The target was the T6SS transcription factor RovC-like DNA binding domain-containing protein from Mesorhizobium.

Target sequence (possibly a single domain): MKYTDVEPGPQDEVPWSERLTAYDKEHFKTYLRFLDASAADASSEEMAQVILGIDPAEEPVRARKAARSHLDRANWMMMTGYSRK

Starting nanobody, numbered sequentially along the chain: QVQLQESGGGLVQPGGSLRLSCAASGFTFSSSDIYWVRQAPEKGLEWVSTITPDGDTTYYKDSVKGRFTVSRDNAKNTLYLQMNSLKPEDAAQYYCAKLESTKDRDTGSRTVKRYRGQGTQVTVSS

Here is the predicted structure of the unmutated complex.
Amino acid sequence: MKYTDVEPGPQDEVPWSERLTAYDKEHFKTYLRFLDASAADASSEEMAQVILGIDPAEEPVRARKAARSHLDRANWMMMTGYSRK
Amino acid sequence: QVQLQESGGGLVQPGGSLRLSCAASGFTFSSSDIYWVRQAPEKGLEWVSTITPDGDTTYYKDSVKGRFTVSRDNAKNTLYLQMNSLKPEDAAQYYCAKLESTKDRDTGSRTVKRYRGQGTQVTVSS
Repeated sequence: MKYTDVEPGPQDEVPWSERLTAYDKEHFKTYLRFLDASAADASSEEMAQVILGIDPAEEPVRARKAARSHLDRANWMMMTGYSRK
Repeated sequence: QVQLQESGGGLVQPGGSLRLSCAASGFTFSSSDIYWVRQAPEKGLEWVSTITPDGDTTYYKDSVKGRFTVSRDNAKNTLYLQMNSLKPEDAAQYYCAKLESTKDRDTGSRTVKRYRGQGTQVTVSS
């Protein structure tokens, strides 16, 4: 039996909890992309456009907030060790 | 070289207040997320709070929300934690922490470094 992997669409603001959430589990690869982009000195606008598909020219506040929310959560997962897989 | 130095701990009664400080050097403080973490005796390291580089967004562990306030002064390279309504379960060694995550472009290997200072002790006793 074969499955087609369907990635759930990302949200603008990451659900926040001091424990892993369902969104975290479904979007782990998205968080890794944010960490990689941040390590390469990408701006929040670049990350939002490339990773989340938000046009920073059209929606600059949304782009910055969404990228910050995801990057903050990705960094939190690294600080707490939940990212180990 | 990254340096973090915590201060402001002490002995306080339940319901009391303390303000912790973290002096940072050796990196661009204003571009970094900074964390407060704590460790009680015989316990693992516990995340307490996060503040974003510009200070606009803060995050808290549920049990400290409404009692603790994280802030930063980027001109002084200093992080703060205002702790009010302290409880015995808040007693711990408190650390400020910085994360550095890098990926080698050639190998794809990811390195995560966690920096912290020596910590400052908060004791809450009746």

Every structure and binding effect described here was predicted by computation, not measured.

## Design 1: Tyr59Phe + Leu99Ser

The binder's Tyr59, in CDR2, lay against target Trp16 and Asp72 and hydrogen-bonded to the latter, while Leu99 in CDR3 rested on target Asn75, Met78 and Met79. With Tyr59Phe + Leu99Ser, predicted affinity decreased, and the starting nanobody remained the parent sequence. No reliable bound structure emerged. The missing hydroxyl, the loss of hydrophobic bulk or both may have been responsible.

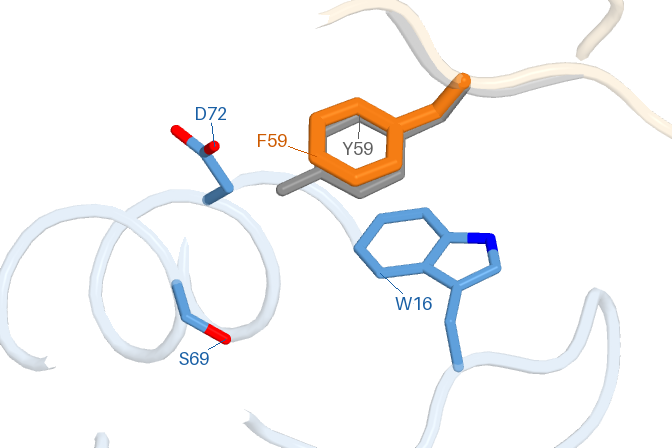
Tyr59Phe overlaid on the parent pose near target Trp16, Ser69 and Asp72, with the old side chain gray, the new one orange and target residues blue. Here and below, any dashes link polar atoms that lie close in one sampled model; only those that persist from model to model count as bonds in the text.

## Design 2: Tyr35Trp

Tyr35Trp enlarged a CDR1 residue that leaned on target Met79. Predicted binding was weaker. The binder could not be placed with confidence, but the double ring may have been too bulky for the space beside the methionine.

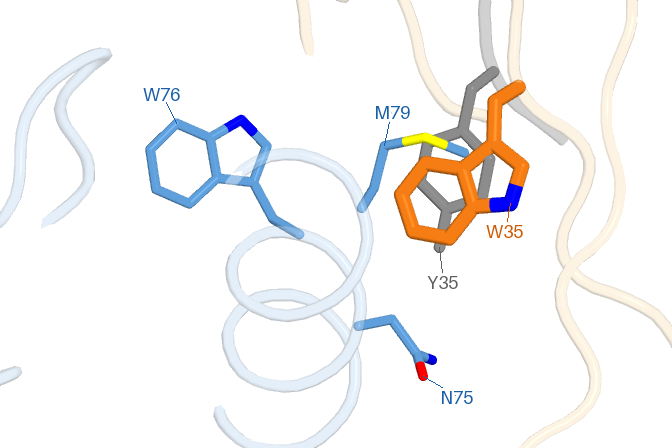
Tyr35Trp with target Asn75, Trp76 and Met79.

## Design 3: Tyr59Phe

Tyr59Phe alone kept the ring that met target Trp16 and Asp72 and removed only its hydroxyl. Predicted affinity decreased. Although the resulting pose was uncertain, phenylalanine cannot supply the hydrogen bond to Asp72, which suggested that this bond mattered.

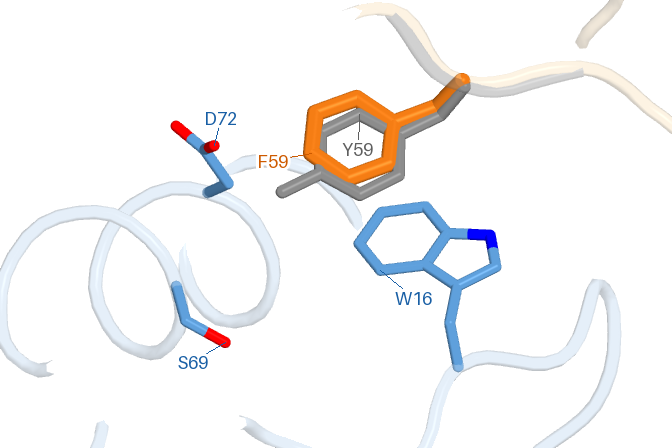
Tyr59Phe overlaid on the parent pose, with target Trp16, Ser69 and Asp72.

## Design 4: Leu99Tyr

Leu99Tyr replaced the CDR3 leucine that sat against target Asn75, Met78 and Met79. The substitution weakened predicted binding and left no dependable model of the contacts. A rigid, polar-tipped ring probably suited this methionine-rich patch less well than a compact aliphatic group.

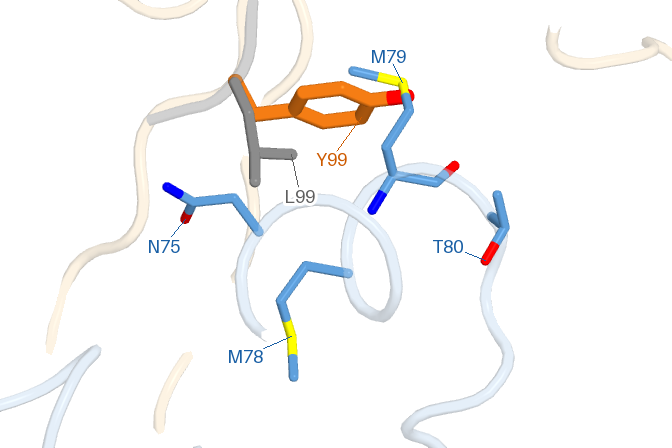
Leu99Tyr superimposed on the parent pose beside target Asn75, Met78, Met79 and Thr80.

## Design 5: Lys103Asp

Lys103 in CDR3 lay along target Asp36 and formed a salt bridge with it. When Lys103Asp reversed the charge, predicted affinity decreased. The pose was unresolved, but the likely cause was an attraction turned into repulsion between two carboxylates.

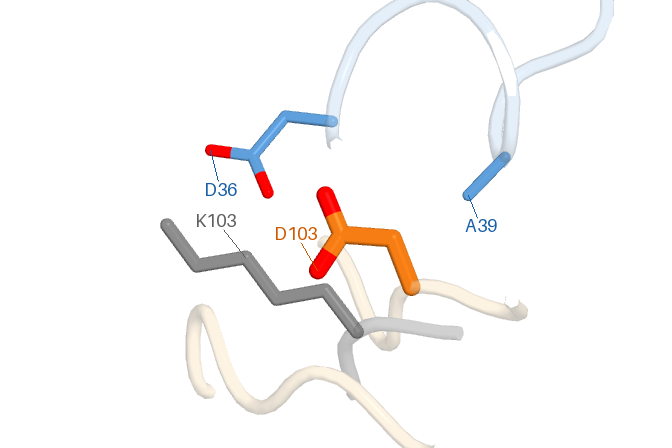
Lys103Asp with target Asp36 and Ala39.

## Design 6: Tyr59Trp

Tyr59Trp put a larger aromatic at the CDR2 position that contacted target Trp16 and Asp72. Predicted binding was weaker, with no trustworthy pose. Tryptophan can donate a hydrogen bond, but its shape may have kept the donor from reaching Asp72.

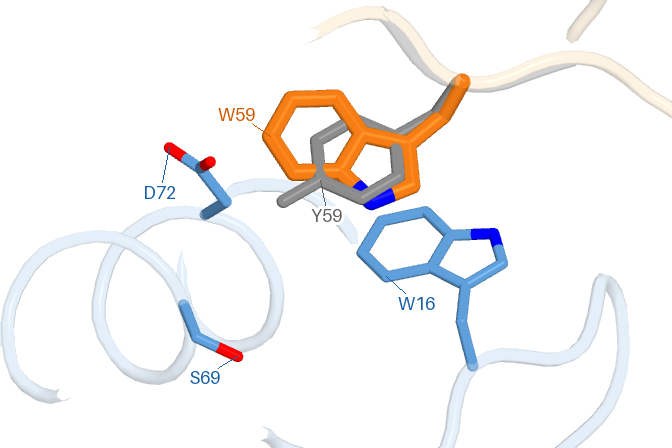
Tyr59Trp overlaid on the parent pose near target Trp16, Ser69 and Asp72.

## Design 7: Tyr59Ser

Tyr59Ser retained a hydroxyl but removed the ring that rested on target Trp16 and Asp72. Here too predicted affinity decreased, and the binder's placement was uncertain. Together, the substitutions at this position suggested that both tyrosine's ring and its hydroxyl contributed.

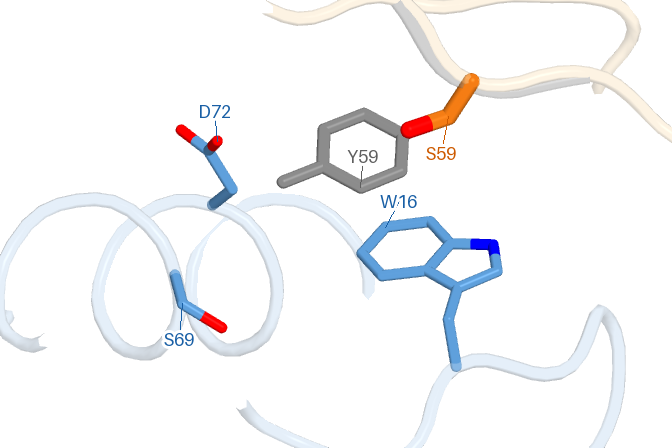
Tyr59Ser superimposed on the parent pose, with target Trp16, Ser69 and Asp72.

## Design 8: Lys98Ala

Lys98Ala shortened a residue at the base of CDR3 that only grazed target Met79. Predicted affinity increased, and this design became the parent sequence. Ala98 was just as marginal to Met79, so the contacts did not explain the gain. Removing a long, charged side chain may have helped the loop settle.

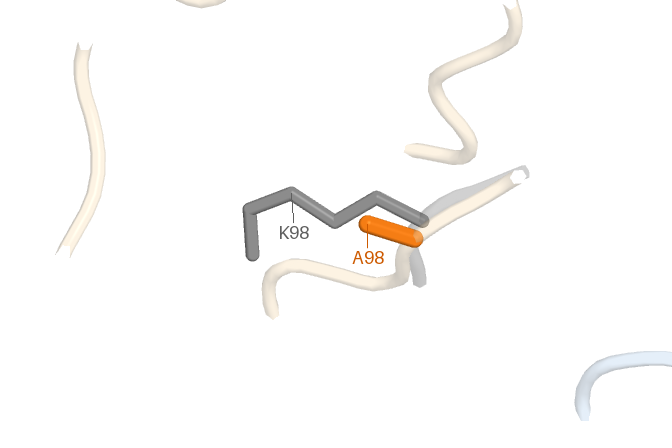
Lys98Ala, with no target residue near enough to be drawn.

## Design 9: Ser101Tyr

Ser101 in CDR3 scarcely reached target Leu35 and Ala39. With Ser101Tyr, predicted binding was stronger, and the substitution was carried forward. Tyr101 packed against both residues and hydrogen-bonded to target Asp36. It probably suited this helix because the ring covered nonpolar surface while the hydroxyl engaged the neighboring acid.

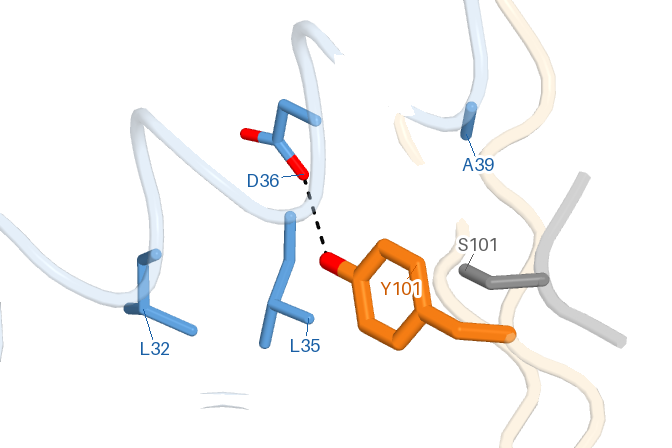
Ser101Tyr with target Leu32, Leu35, Asp36 and Ala39.

## Design 10: Leu99Phe

Leu99Phe placed a nonpolar ring where the leucine met target Asn75, Met78 and Met79. Predicted affinity decreased. Phe99 touched the same residues, but binder Arg114 lost its packing and backbone hydrogen bond with target Met79, along with its proximity to target Arg84. The bulkier ring may have disturbed that neighboring contact.

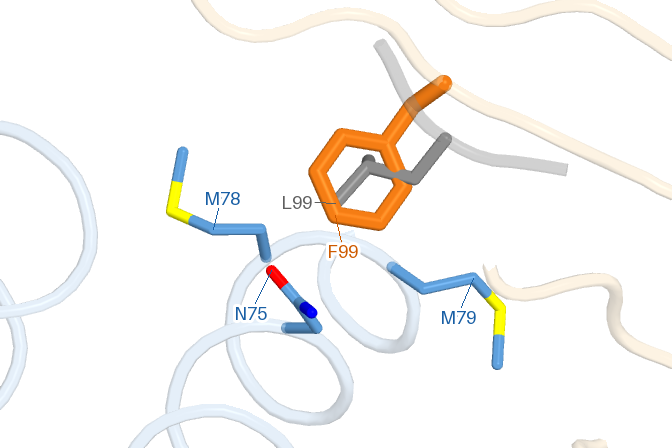
Leu99Phe with target Asn75, Met78 and Met79.

## Design 11: Ala97Tyr + Arg110Thr

Ala97Tyr + Arg110Thr altered two CDR3 residues: the alanine sat against target Met79, and the arginine formed a salt bridge with target Asp36. Predicted binding was much weaker, and no credible pose was obtained. Crowding at Met79 and loss of the charge pair were both plausible causes, but neither substitution was tried alone.

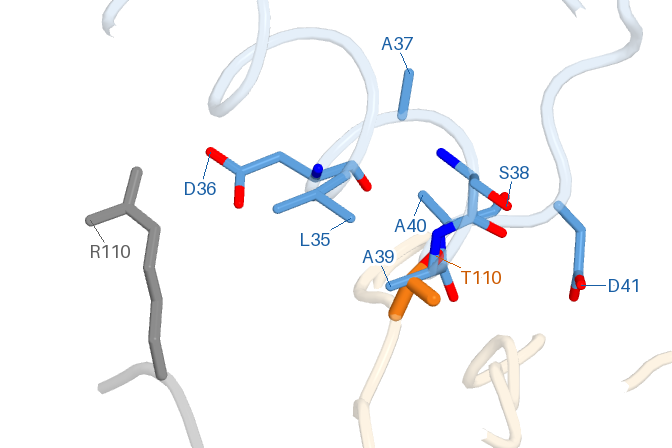
Arg110Thr overlaid on the parent pose beside target residues Leu35 through Asp41.

## Design 12: Tyr59Ser + Leu99Met

Tyr59Ser + Leu99Met replaced the tyrosine on target Trp16 and Asp72 and the leucine on target Asn75, Met78 and Met79. Predicted affinity decreased sharply. Ser59 still hydrogen-bonded to Asp72 but lost the packing, and Met99 contacted only Asn75 and Met78.

The binder also shifted: its Tyr35 gained packing and a hydrogen bond with target Asn75, and its Leu45 met target Thr80. Its Trp47 packing and Asp62 backbone hydrogen bond with target Glu18 disappeared, and its Asp33 moved away from target Asp72. The new contacts apparently did not make up for those lost.

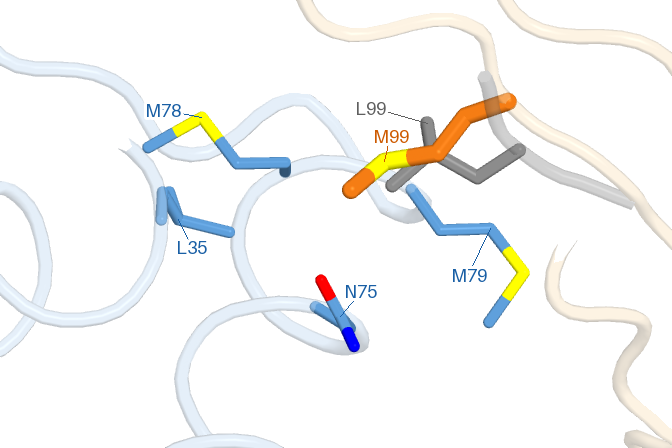
Leu99Met with target Leu35, Asn75, Met78 and Met79.

## Design 13: Ser109Arg + Arg114Glu

In CDR3, Ser109 had no lasting target contact. Arg114 hydrogen-bonded to the backbone of target Met78 and Met79 and lay against Met79, close to the positive target Arg84. Ser109Arg + Arg114Glu made predicted binding far weaker. Neither new residue engaged the target consistently. Glutamate cannot donate hydrogen bonds to backbone carbonyls, a likely contributor, although an effect of Arg109 could not be excluded.

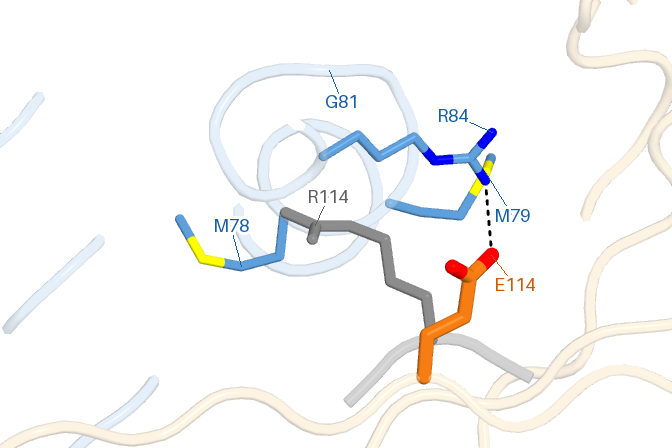
Arg114Glu with target Met78, Met79, Gly81 and Arg84.

## Design 14: Thr52Asn

In the parent sequence, Thr52 in CDR2 only brushed target Arg68 and Asp72. Thr52Asn increased predicted affinity and was kept. Asn52 touched them just as lightly, so the local contacts offered no clear explanation. Elsewhere, binder Arg114 was no longer close to target Arg84, which may have eased some repulsion.

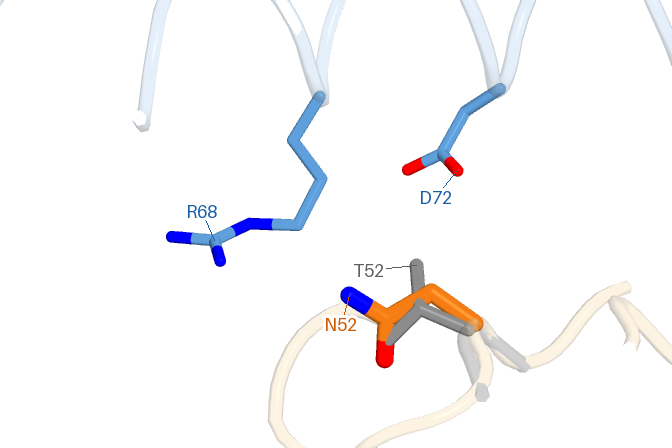
Thr52Asn with target Arg68 and Asp72.

## Design 15: Leu99Val

Leu99Val shortened the side chain resting on target Asn75, Met78 and Met79. Predicted affinity was essentially unchanged, and the parent sequence kept its leucine. Val99 preserved those contacts, and binder Val37 and Trp47 reached Met79 as binder Ala97 left it. Trp47 also lost its packing with target Thr80, as did binder Asp62 with target Glu18. The patch seemed able to accommodate a smaller branched residue by repacking.

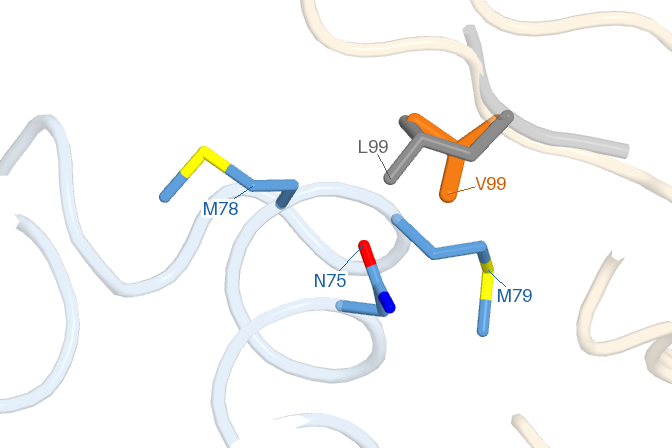
Leu99Val with target Asn75, Met78 and Met79.

## Design 16: Asn52Leu + Tyr101Phe

Binder Asn52 skimmed target Arg68 and Asp72, while Tyr101 covered target Leu35 and Ala39 and hydrogen-bonded to Asp36. Asn52Leu + Tyr101Phe brought a large decrease in predicted affinity, with no reliable pose. A hydrophobic group beside charged residues, the missing tyrosine hydroxyl or both could have accounted for it.

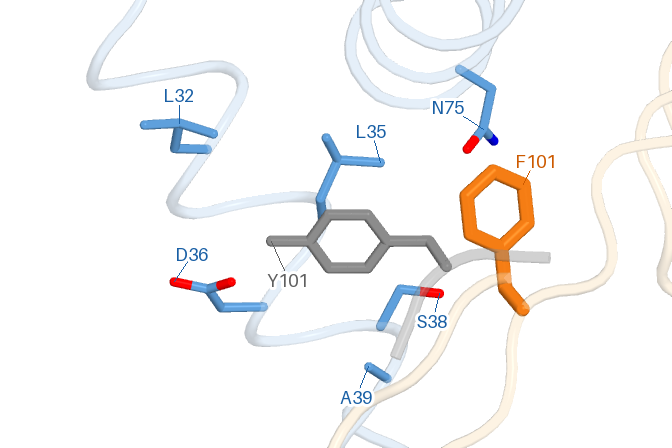
Tyr101Phe overlaid on the parent pose among target residues including Leu35, Asp36 and Ala39.

## Design 17: Asn52Ile

Asn52Ile changed only the CDR2 residue at the edge of target Arg68 and Asp72. Predicted binding was much weaker, and the complex could not be modelled confidently. Since threonine and asparagine both fared better, this position appeared to prefer a small polar side chain beside the charged pair.

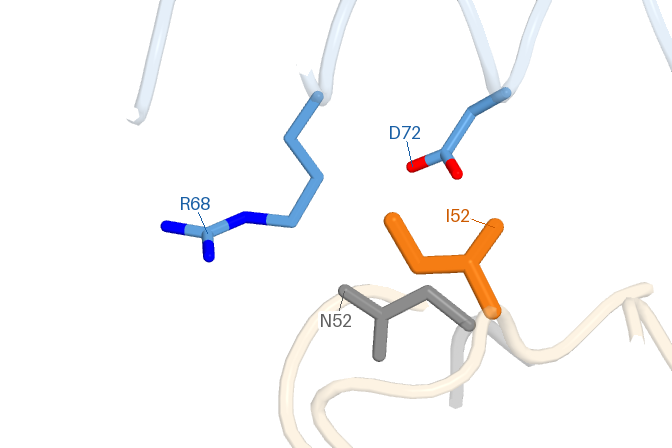
Asn52Ile superimposed on the parent pose, with target Arg68 and Asp72.

## Design 18: Asp33Tyr + Ile34Met

In CDR1, Asp33 held a negative charge near target Asp72, and Ile34 made no persistent target contact. With Asp33Tyr + Ile34Met, predicted affinity increased, and both substitutions were retained. Tyr33 lay against target Leu71, Asp72 and Asn75 and hydrogen-bonded to both the backbone and side chain of Asp72, while Met34 remained off the interface.

Binder Asp56 gained a salt bridge with target Arg68, although Leu99 lost contact with target Asn75 and Arg114 with target Met79. Replacing repulsion with packing and hydrogen bonds was a likely reason for the gain, but the two substitutions were not separated.

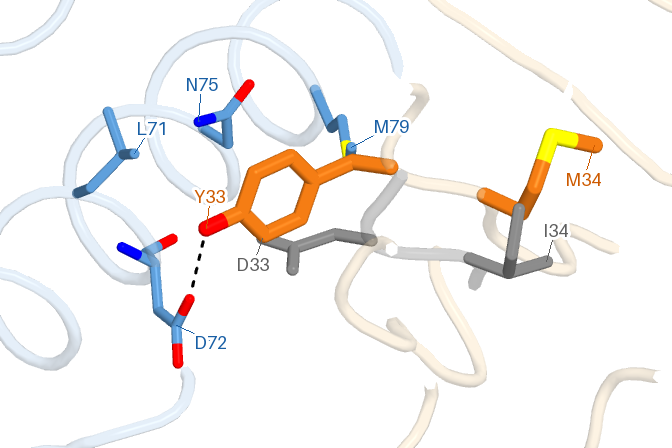
Asp33Tyr + Ile34Met with target Leu71, Asp72, Asn75 and Met79.

## The final design and what the predictions favored

Design 18 was the best overall. It carried Asp33Tyr + Ile34Met + Thr52Asn + Lys98Ala + Ser101Tyr, its interface was modelled with confidence, and its predicted binding was far stronger than that of the starting nanobody.

Final sequence: QVQLQESGGGLVQPGGSLRLSCAASGFTFSSSYMYWVRQAPEKGLEWVSTINPDGDTTYYKDSVKGRFTVSRDNAKNTLYLQMNSLKPEDAAQYYCAALEYTKDRDTGSRTVKRYRGQGTQVTVSS

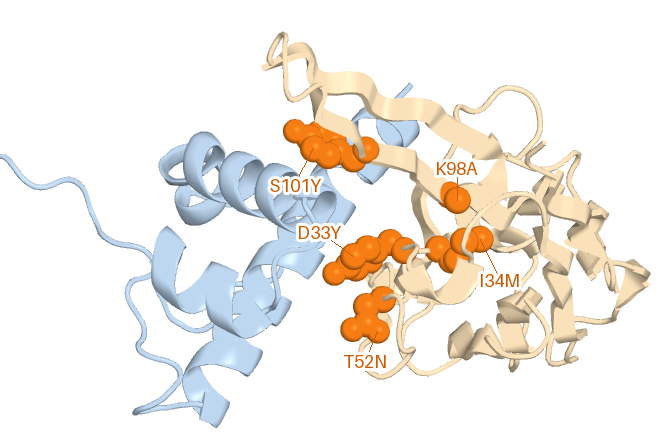
The final complex, with the target pale blue, the binder pale orange and side chains that differ from the start as orange spheres.

The predictions favored tyrosines at binder positions 33, 59 and 101, each combining ring packing with hydrogen bonding to a target aspartate: Asp72 for the first two and Asp36 for the third. They also favored complementary charges, with binder Lys103 and Arg110 facing target Asp36, binder Lys61 facing target Glu18, and binder Asp56 facing target Arg68.

Around target Met78 and Met79, the preferred binder residues were leucine or valine at 99, tyrosine at 35 and a hydrogen-bond donor such as arginine at 114. Framework Trp47 covered target Trp16, Trp76 and Thr80, though it was never varied. Binder Asn52 and Ala98 were favored despite making little contact.

The predictions argued against replacing binder Tyr59, and against an aromatic ring at 99, tryptophan at 35, a bulky aliphatic residue at 52, or a negative charge at 103 and probably at 114.